# A nanobody against a Mycobacteroides DUF5642 domain-containing protein

Target sequence: MWKGTKWYLKVYAGNGSISHFDPPQEYVDRQEPITIGSRTGWLMHSGDQMVCAAVLPSEQGIVTVEVSLTLELTNQRYDQCPLAKKIMTTIEPRIP

Starting nanobody: QVKLQESGGGLVQPGESLTLSCAVSVRGTPIRAMGWYRQAPGKQREMVASIRNLGSTKYLDSVKGRFTVSRDNTKNTVKLQMNSLKPEDTAIYYCNAEPASIVERDQYWGQGTQVTVSS

Predicted complex (target, then binder):
């Protein structure tokens, strides 16, 4: 793991369902469907939390990739959503 | 993992001031908001003040103008300056942290520090 990266990465599995995010949560200001491989899920952004999350279904629930910005990157208007989607695309073949 | 430890509570007279401090030990988890809740005996825990990563603050109406929340990122601490204290401010004050996450909405709590404002 890099010390001093411009962003933070969190990849984790959970017991939820992608249906929980429809309709979007009140703290999400941008949400769109994504399809990666055979899986359909959500790409969700919260400026308030400085986070973008990609979520896909898995056998046991969901898998989530979250990319969080520093205050510096937020002030520079860096968009972390393409990165979250790219990372999810890389890991999707290994999701059960 | 996030650990929170409050300090600065005590017994004071009405009109006096206290400063609460919360040491936040954070590893690998960004925190989007930190703040203070309080709970008096027999009452529900209530939000007193919060401060977000971007610097915006929120306050309970009854403490506006008297309490100020601030965050020191260099020392990884959050503070609550409590001025013009009143007997109704008597409570256990808890530090709270909310991780930056869209999917997981967990909150982390300290063990609390007692503030007592006597007549």
């Amino acid at each position: 793991m890099w010390k001093g990266t411009k962003w933070y990465l969190k990849v984790y599995a959970g017991n939820g369902s992608i249906s929980h995010f429809d309709p979007p949560q009140e703290y999400v200001d941008r949400q769109e469907p994504i399809t990666i491989g055979s899986r359909t899920g959500w790409l969700m952004h919260s400026g308030d939390q400085m986070v973008c999350a990609a979520v896909l279904p898995s056998e046991q629930g969901i898998v989530t990739v979250e990319v969080s910005l520093t205050l510096e990157l937020t002030n520079q208007r860096y968009d972390q959503c393409p990165l979250a989607k790219k990372i999810m695309t890389t890991i999707e073949p290994r999701i059960p | 993992q996030v650990k929170l430890q409050e300090s600065g509570g005590g017994l004071v007279q009405p009109g006096e001031s206290l400063t609460l401090s919360c040491a936040v030990s954070v590893r690998g988890t960004p925190i989007r908001a930190m703040g203070w809740y309080r709970q008096a005996p027999g009452k529900q825990r209530e939000m007193v003040a919060s401060i977000r990563n971007l610097g915006s603050t929120k306050y309970l109406d009854s403490v506006k103008g008297r309490f100020t929340v601030s965050r020191d990122n260099t020392k990884n601490t959050v503070k609550l300056q409590m001025n013009s204290l009143k007997p109704e401010d008597t409570a256990i004050y808890y530090c709270n942290a909310e991780p930056a996450s869209i999917v997981e909405r967990d909150q982390y709590w300290g063990q609390g520090t007692q503030v007592t404002v006597s007549s």

The target was a DUF5642 domain-containing protein from Mycobacteroides, possibly a single domain of it. The site lay mostly on its strands, bordered by loops and helices. The nanobody's CDR3 lay across the strands around target Tyr12 and Glu66, while CDR1 and CDR2 met target Tyr8, Met50, Leu71 and the loop carrying Asp48 and Gln49. Numbering is sequential along each chain and follows no antibody scheme.

All structures and binding effects described here were predicted by computation, and none was measured.

## The target's Asp48 loop and the center of CDR3

Trial 1 put lysine in place of Arg52 in CDR2 and was level with the starting design by the score. Arginine had formed a salt bridge with target Asp48, and lysine kept it, suggesting that either long, positively charged side chain could serve. The working design retained arginine.

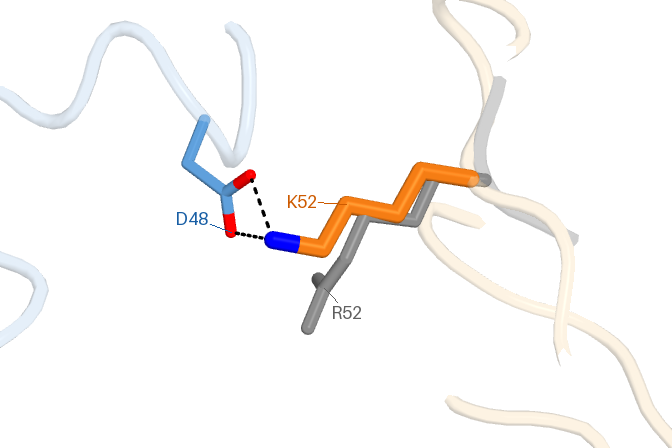
Lysine in place of binder Arg52 beside target Asp48, with the old side chain gray, the new one orange and the target residue blue. In every panel, a dashed line is a polar contact in that particular model; the text goes by what most predictions agree on, which may be fewer bonds.

Trial 2, asparagine in place of Ser101 in CDR3, was far inferior by the score and was dropped. Serine had hydrogen-bonded to target Tyr12 and Glu66 and made a backbone hydrogen bond with Gln49. The mutant could not be placed reliably on the target, so its contacts were unknown. The larger amide may not have fitted where the small hydroxyl sat.

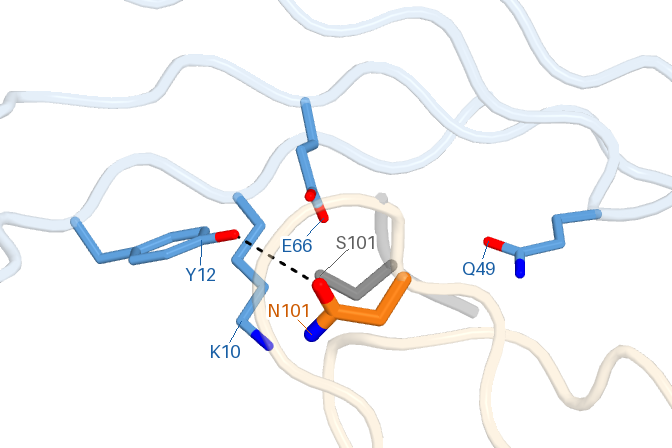
Asparagine in place of binder Ser101, with target Lys10, Tyr12, Gln49 and Glu66.

In trial 3, tyrosine in place of Ile102 in CDR3 proved inferior by the score. Isoleucine had nestled against target Tyr27, Met44, His45, Ser46, Val51 and Ala53, with backbone hydrogen bonds to Tyr27 and Glu66. No dependable binding mode emerged for tyrosine, whose ring was perhaps too bulky for this partly hydrophobic pocket. Isoleucine stayed.

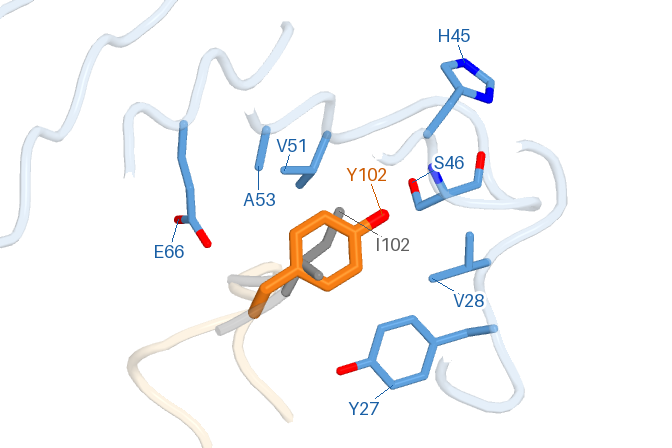
Tyrosine in place of binder Ile102, with target Tyr27, His45, Ser46, Val51, Ala53 and Glu66.

Trial 4 placed proline in place of Arg32 in CDR1, and the result was superior by the score. Arginine had formed a salt bridge with target Asp48 and rested against Gln49; proline kept only the Gln49 contact. Elsewhere, binder Glu104 gained a backbone hydrogen bond with target Tyr12, while binder Ser101 lost its own with target Gln49. Proline restricts the backbone and may have steadied CDR1, and the salt bridge may have been dispensable because binder Arg52 also paired with that aspartate. Pro32 entered the working design.

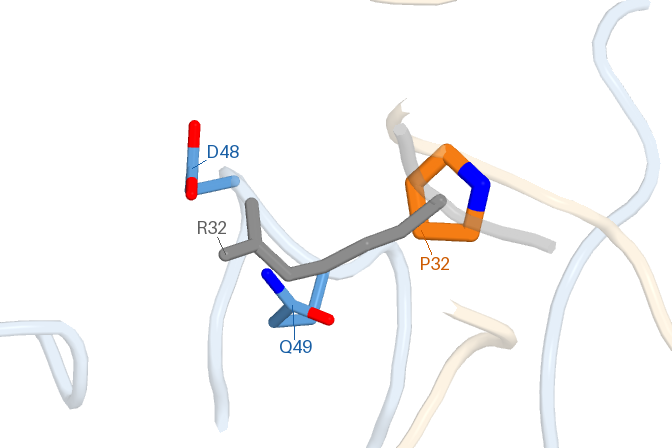
Proline in place of binder Arg32, with target Asp48 and Gln49.

## The pocket around target Val51 and the neighboring CDR contacts

With threonine in place of Ile102, trial 5 was far inferior by the score to the new working design. The isoleucine had lain against target Met44, His45, Ser46, Val51 and Ala53, whereas the mutant's position on the target was uncertain. Threonine branches as isoleucine does but is shorter and more polar, so it probably filled the pocket poorly. It was not kept.

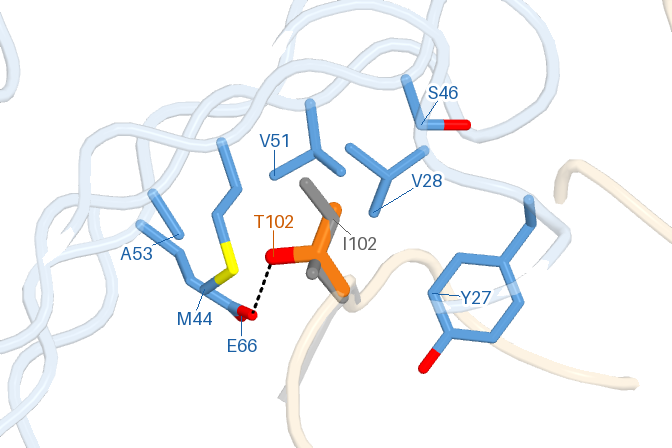
Threonine in place of binder Ile102, with target Tyr27, Met44, Ser46, Val51, Ala53 and Glu66.

Trial 6, alanine in place of Pro30 in CDR1, left the score essentially unchanged. Proline had touched target Tyr8 and Ser68, and alanine reached only Tyr8. Neither the proline ring nor its contact with target Ser68 seemed to contribute much. The working design stayed as it was.

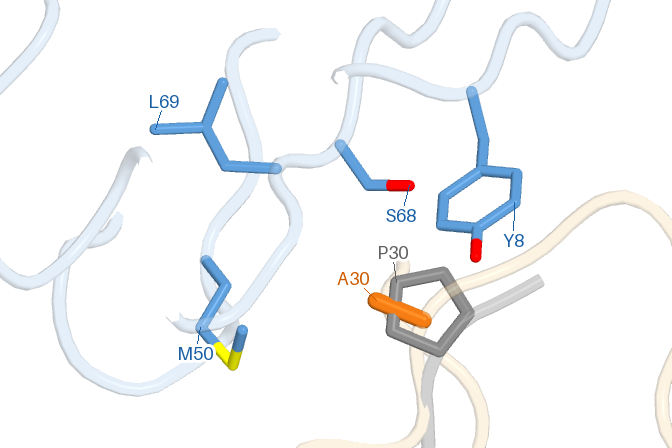
Alanine in place of binder Pro30, with target Tyr8, Met50, Ser68 and Leu69.

Tyrosine in place of Arg52 made trial 7 inferior by the score, and the mutation was set aside. Arginine had held target Asp48 through both a salt bridge and a hydrogen bond to its backbone. Tyrosine found no lasting partner, and binder Glu104 lost its backbone hydrogen bond with target Tyr12. Since lysine had been tolerated, the missing positive charge was a likely cause.

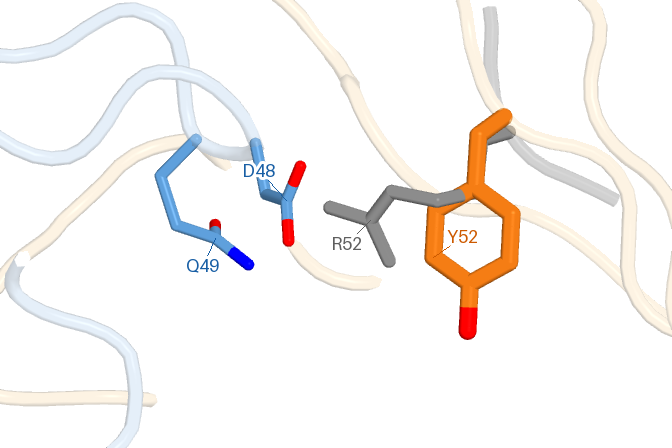
Tyrosine in place of binder Arg52, with target Asp48 and Gln49.

Trial 8 tried asparagine in place of Ile102 and was comparable to the working design by the score. However, the nanobody sat differently on the target, with the asparagine against target Tyr8 and none of isoleucine's pocket contacts. The similar score therefore described another arrangement and did not show that the pocket accepted a polar residue. Like tyrosine and threonine, asparagine failed to reproduce the original fit, and it was not adopted.

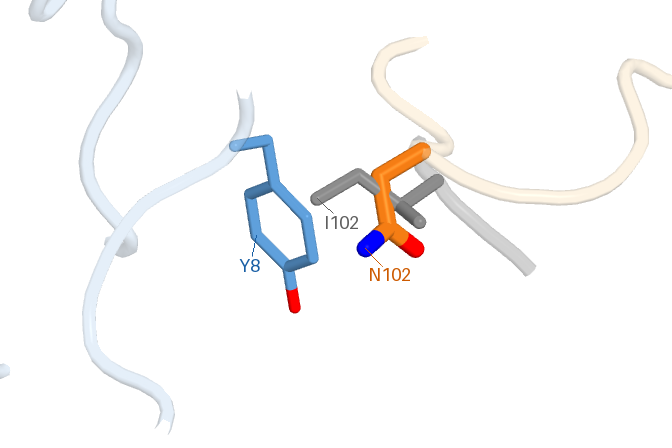
Asparagine in place of binder Ile102 near target Tyr8, with the previous binder superimposed on the new pose.

Trial 9 repeated asparagine in place of Ser101, now alongside binder Pro32, and was again far inferior by the score. Serine had still been hydrogen-bonded to target Tyr12 and Glu66, and the mutant again yielded no trustworthy complex. The same result in both backgrounds suggested a local problem of size or hydrogen-bond geometry. Serine remained.

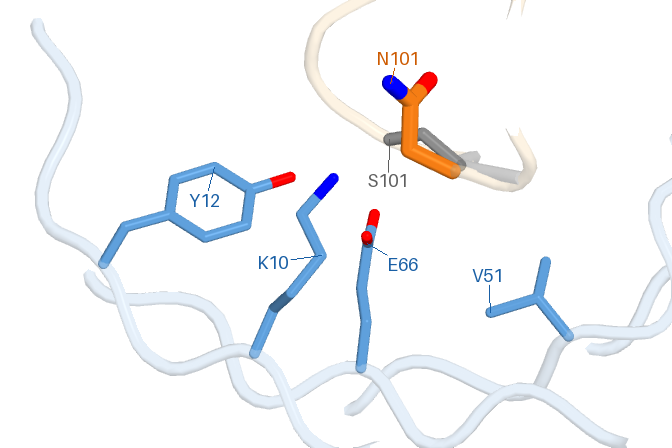
Asparagine in place of binder Ser101, with target Lys10, Tyr12, Val51 and Glu66.

## CDR2 and the edge at target Tyr12

In trial 10, isoleucine in place of Leu54 in CDR2 made no clear difference to the score. Leucine had leaned on Leu71 in a target helix, which isoleucine only grazed, and binder Ser101 lost its hydrogen bond to target Tyr12. Neither interaction appeared decisive. The working design kept leucine.

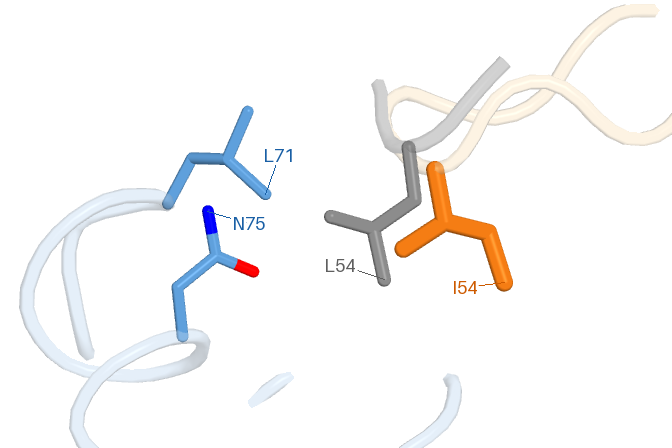
Isoleucine in place of binder Leu54, with target Leu71 and Asn75.

Trial 11, alanine in place of Arg52, was inferior by the score and was discarded. Alanine made no consistent contact with the target, giving up arginine's salt bridge and hydrogen bond to Asp48. The backbone hydrogen bond between binder Glu104 and target Tyr12 also disappeared. A small side chain and a large aromatic one had now caused the same losses, which pointed to charge more than size.

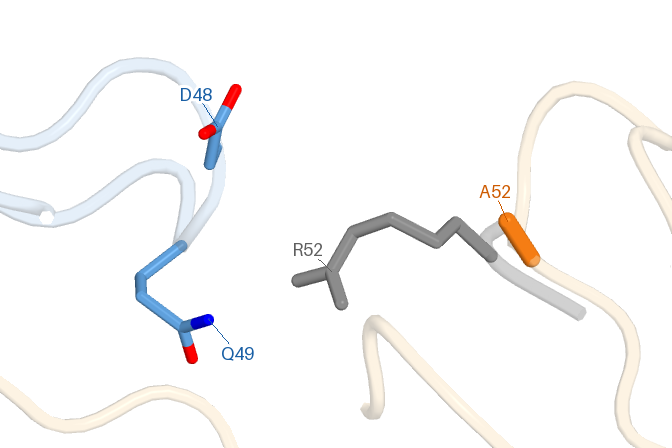
Alanine in place of binder Arg52, with target Asp48 and Gln49.

Leucine in place of Glu104 in CDR3 left trial 12 on a par with the working design by the score. Leucine still lay against target Tyr12 but lacked the backbone hydrogen bond to it, while binder Arg105 gained a hydrogen bond to target Tyr27. The glutamate's salt bridge with target Lys10, present in the starting design, was already absent from the working design, which may explain why removing the charge cost little. The mutation was not carried forward.

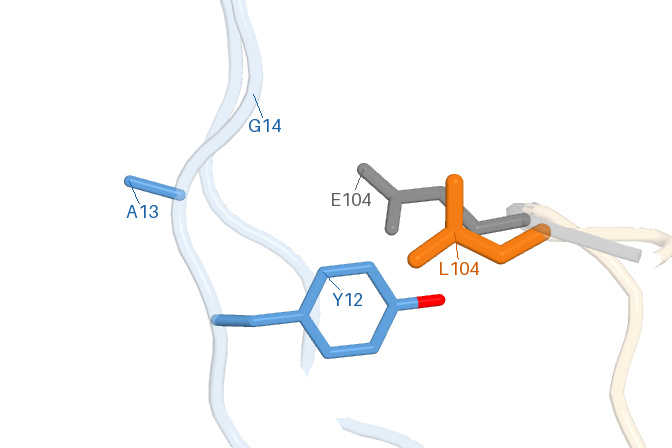
Leucine in place of binder Glu104, with target Tyr12, Ala13 and Gly14.

## The surface around target Met50 and Leu71

Trial 13 introduced serine in place of Pro30 and came out superior by the score. Proline's contacts with target Tyr8 and Ser68 gave way to a hydrogen bond with the backbone of target Leu69. Target Gln49 gained a hydrogen bond with binder Arg52 and a backbone hydrogen bond with binder Ser101, although the latter lost its bond to target Tyr12. Because alanine had removed the proline without benefit, the serine hydroxyl was the likelier source of the gain. Ser30 joined Pro32 in the working design.

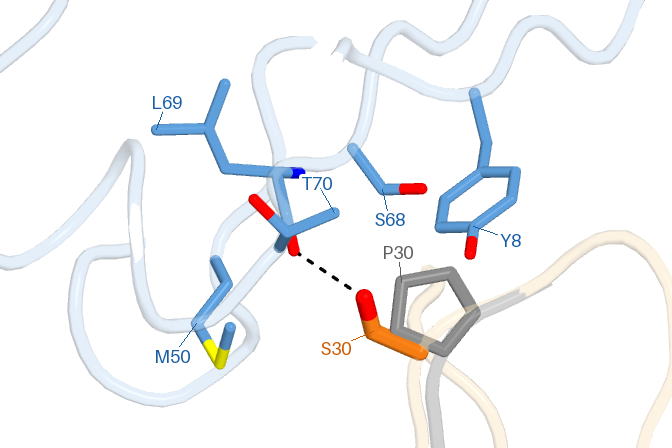
Serine in place of binder Pro30, with target Tyr8, Met50, Ser68, Leu69 and Thr70.

In trial 14, isoleucine in place of Asn53 in CDR2 gave a design that was superior by the score. Asparagine had contacted only target Met50, whereas isoleucine reached both Met50 and Leu71. Binder Pro32 also came to rest on that methionine. A branched hydrocarbon plausibly suited these nonpolar target side chains better than an amide, which is costly to withdraw from water. Ile53 was added to the working design.

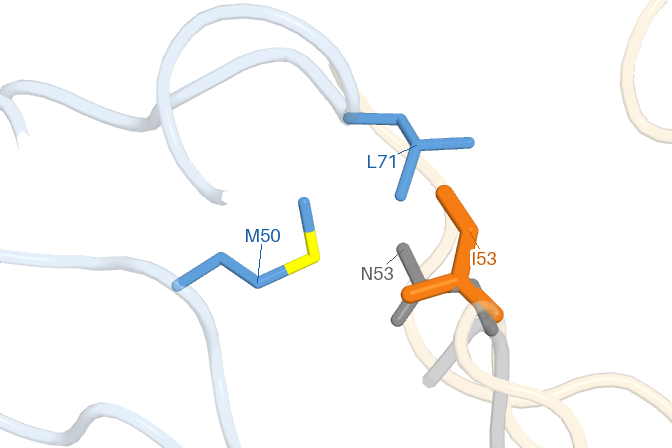
Isoleucine in place of binder Asn53, with target Met50 and Leu71.

Trial 15, proline in place of Arg52, was far inferior by the score. All of arginine's interactions with target Asp48 vanished, and proline formed no stable contact of its own. In CDR1, Ser30 traded its hydrogen bond with target Leu69 for contact with target Tyr8, and Pro32 left target Gln49 and Met50. In CDR2, Ile53 picked up target Gln49 and Leu54 picked up target Met50. Beyond removing the charge, proline probably distorted CDR2 and unsettled the adjacent loop. Arginine was retained.

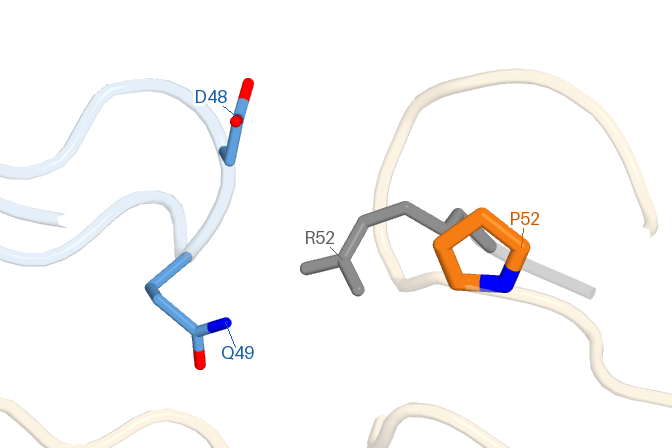
Proline in place of binder Arg52, with target Asp48 and Gln49.

## The target strand from Tyr8 to Gly14

Serine in place of Thr29 in CDR1 left trial 16 about even by the score. Both residues merely brushed target Tyr8, so threonine's extra methyl group apparently did little at the interface. The working design was unchanged.

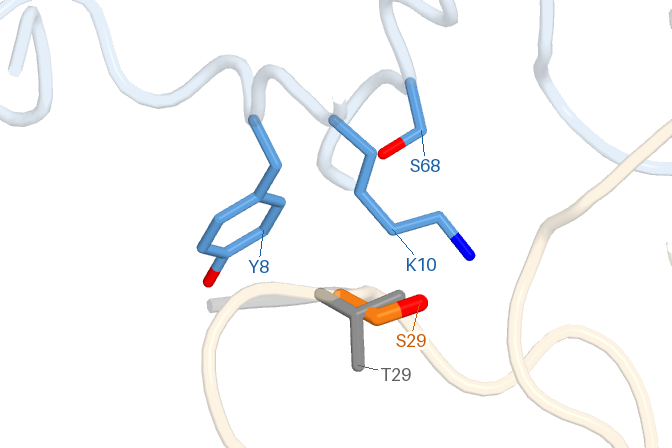
Serine in place of binder Thr29, with target Tyr8, Lys10 and Ser68.

Trial 17 put isoleucine in place of Glu104 and was neither clearly superior nor inferior by the score. Like leucine, isoleucine stayed against target Tyr12 and lost the backbone hydrogen bond to it, suggesting that this position could do without its charge. Glutamate stayed in the working design.

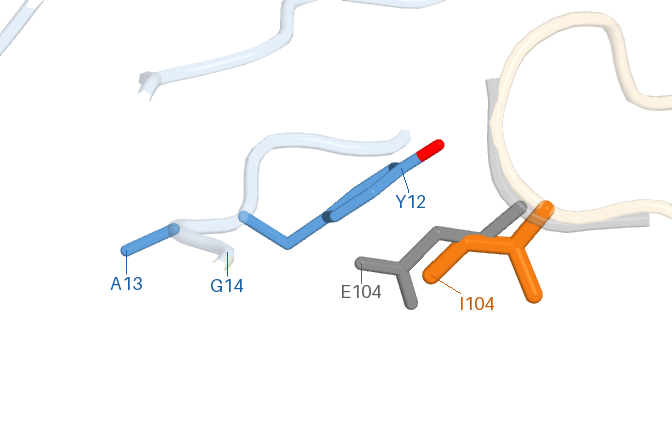
Isoleucine in place of binder Glu104, with target Tyr12, Ala13 and Gly14.

## The whole interface

The best design carried serine in place of Pro30, proline in place of Arg32 and isoleucine in place of Asn53. It was far superior to the starting nanobody by the score, and its interface was predicted with moderate confidence.

Final nanobody: QVKLQESGGGLVQPGESLTLSCAVSVRGTSIPAMGWYRQAPGKQREMVASIRILGSTKYLDSVKGRFTVSRDNTKNTVKLQMNSLKPEDTAIYYCNAEPASIVERDQYWGQGTQVTVSS

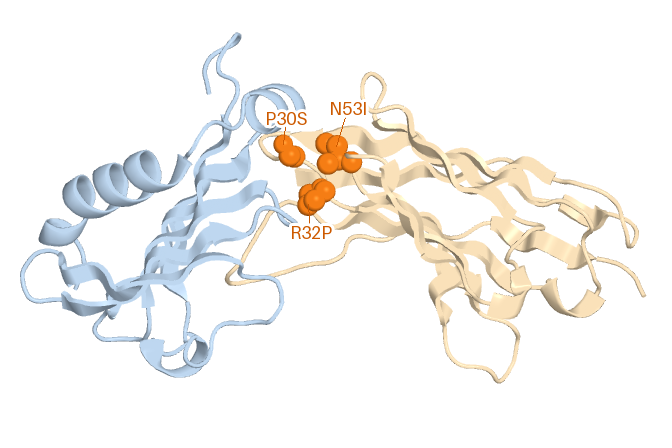
The final complex, with the target pale blue, the binder pale orange and the mutated binder side chains Ser30, Pro32 and Ile53 as orange spheres.

In CDR3, the predictions favored a medium-sized hydrophobic side chain at position 102. Of the residues tried, only isoleucine was seen to occupy the pocket formed by target Tyr27, Met44, His45, Ser46, Val51 and Ala53. They also favored a small hydroxyl at position 101, hydrogen-bonded to target Glu66. Binder Val103 lay against target Tyr12, Phe21 and Thr64, but it was never varied, so its preferences remained unknown.

In CDR2, the predictions favored a positive charge at position 52, arginine or lysine, facing target Asp48, and a hydrophobic residue at 53 spanning target Met50 and Leu71. In CDR1 they favored serine at 30, within hydrogen-bonding reach of the target's Leu69 backbone, and proline over arginine at 32. Binder positions 29 and 54 tolerated conservative mutations, and 104 tolerated aliphatic ones, all without clear gain.

For predicted binding, the mutations to avoid were asparagine at 101, tyrosine or threonine at 102, and uncharged residues at 52, proline above all. Asparagine at 102 also called for caution, since it held the score only with a different modelled binding mode.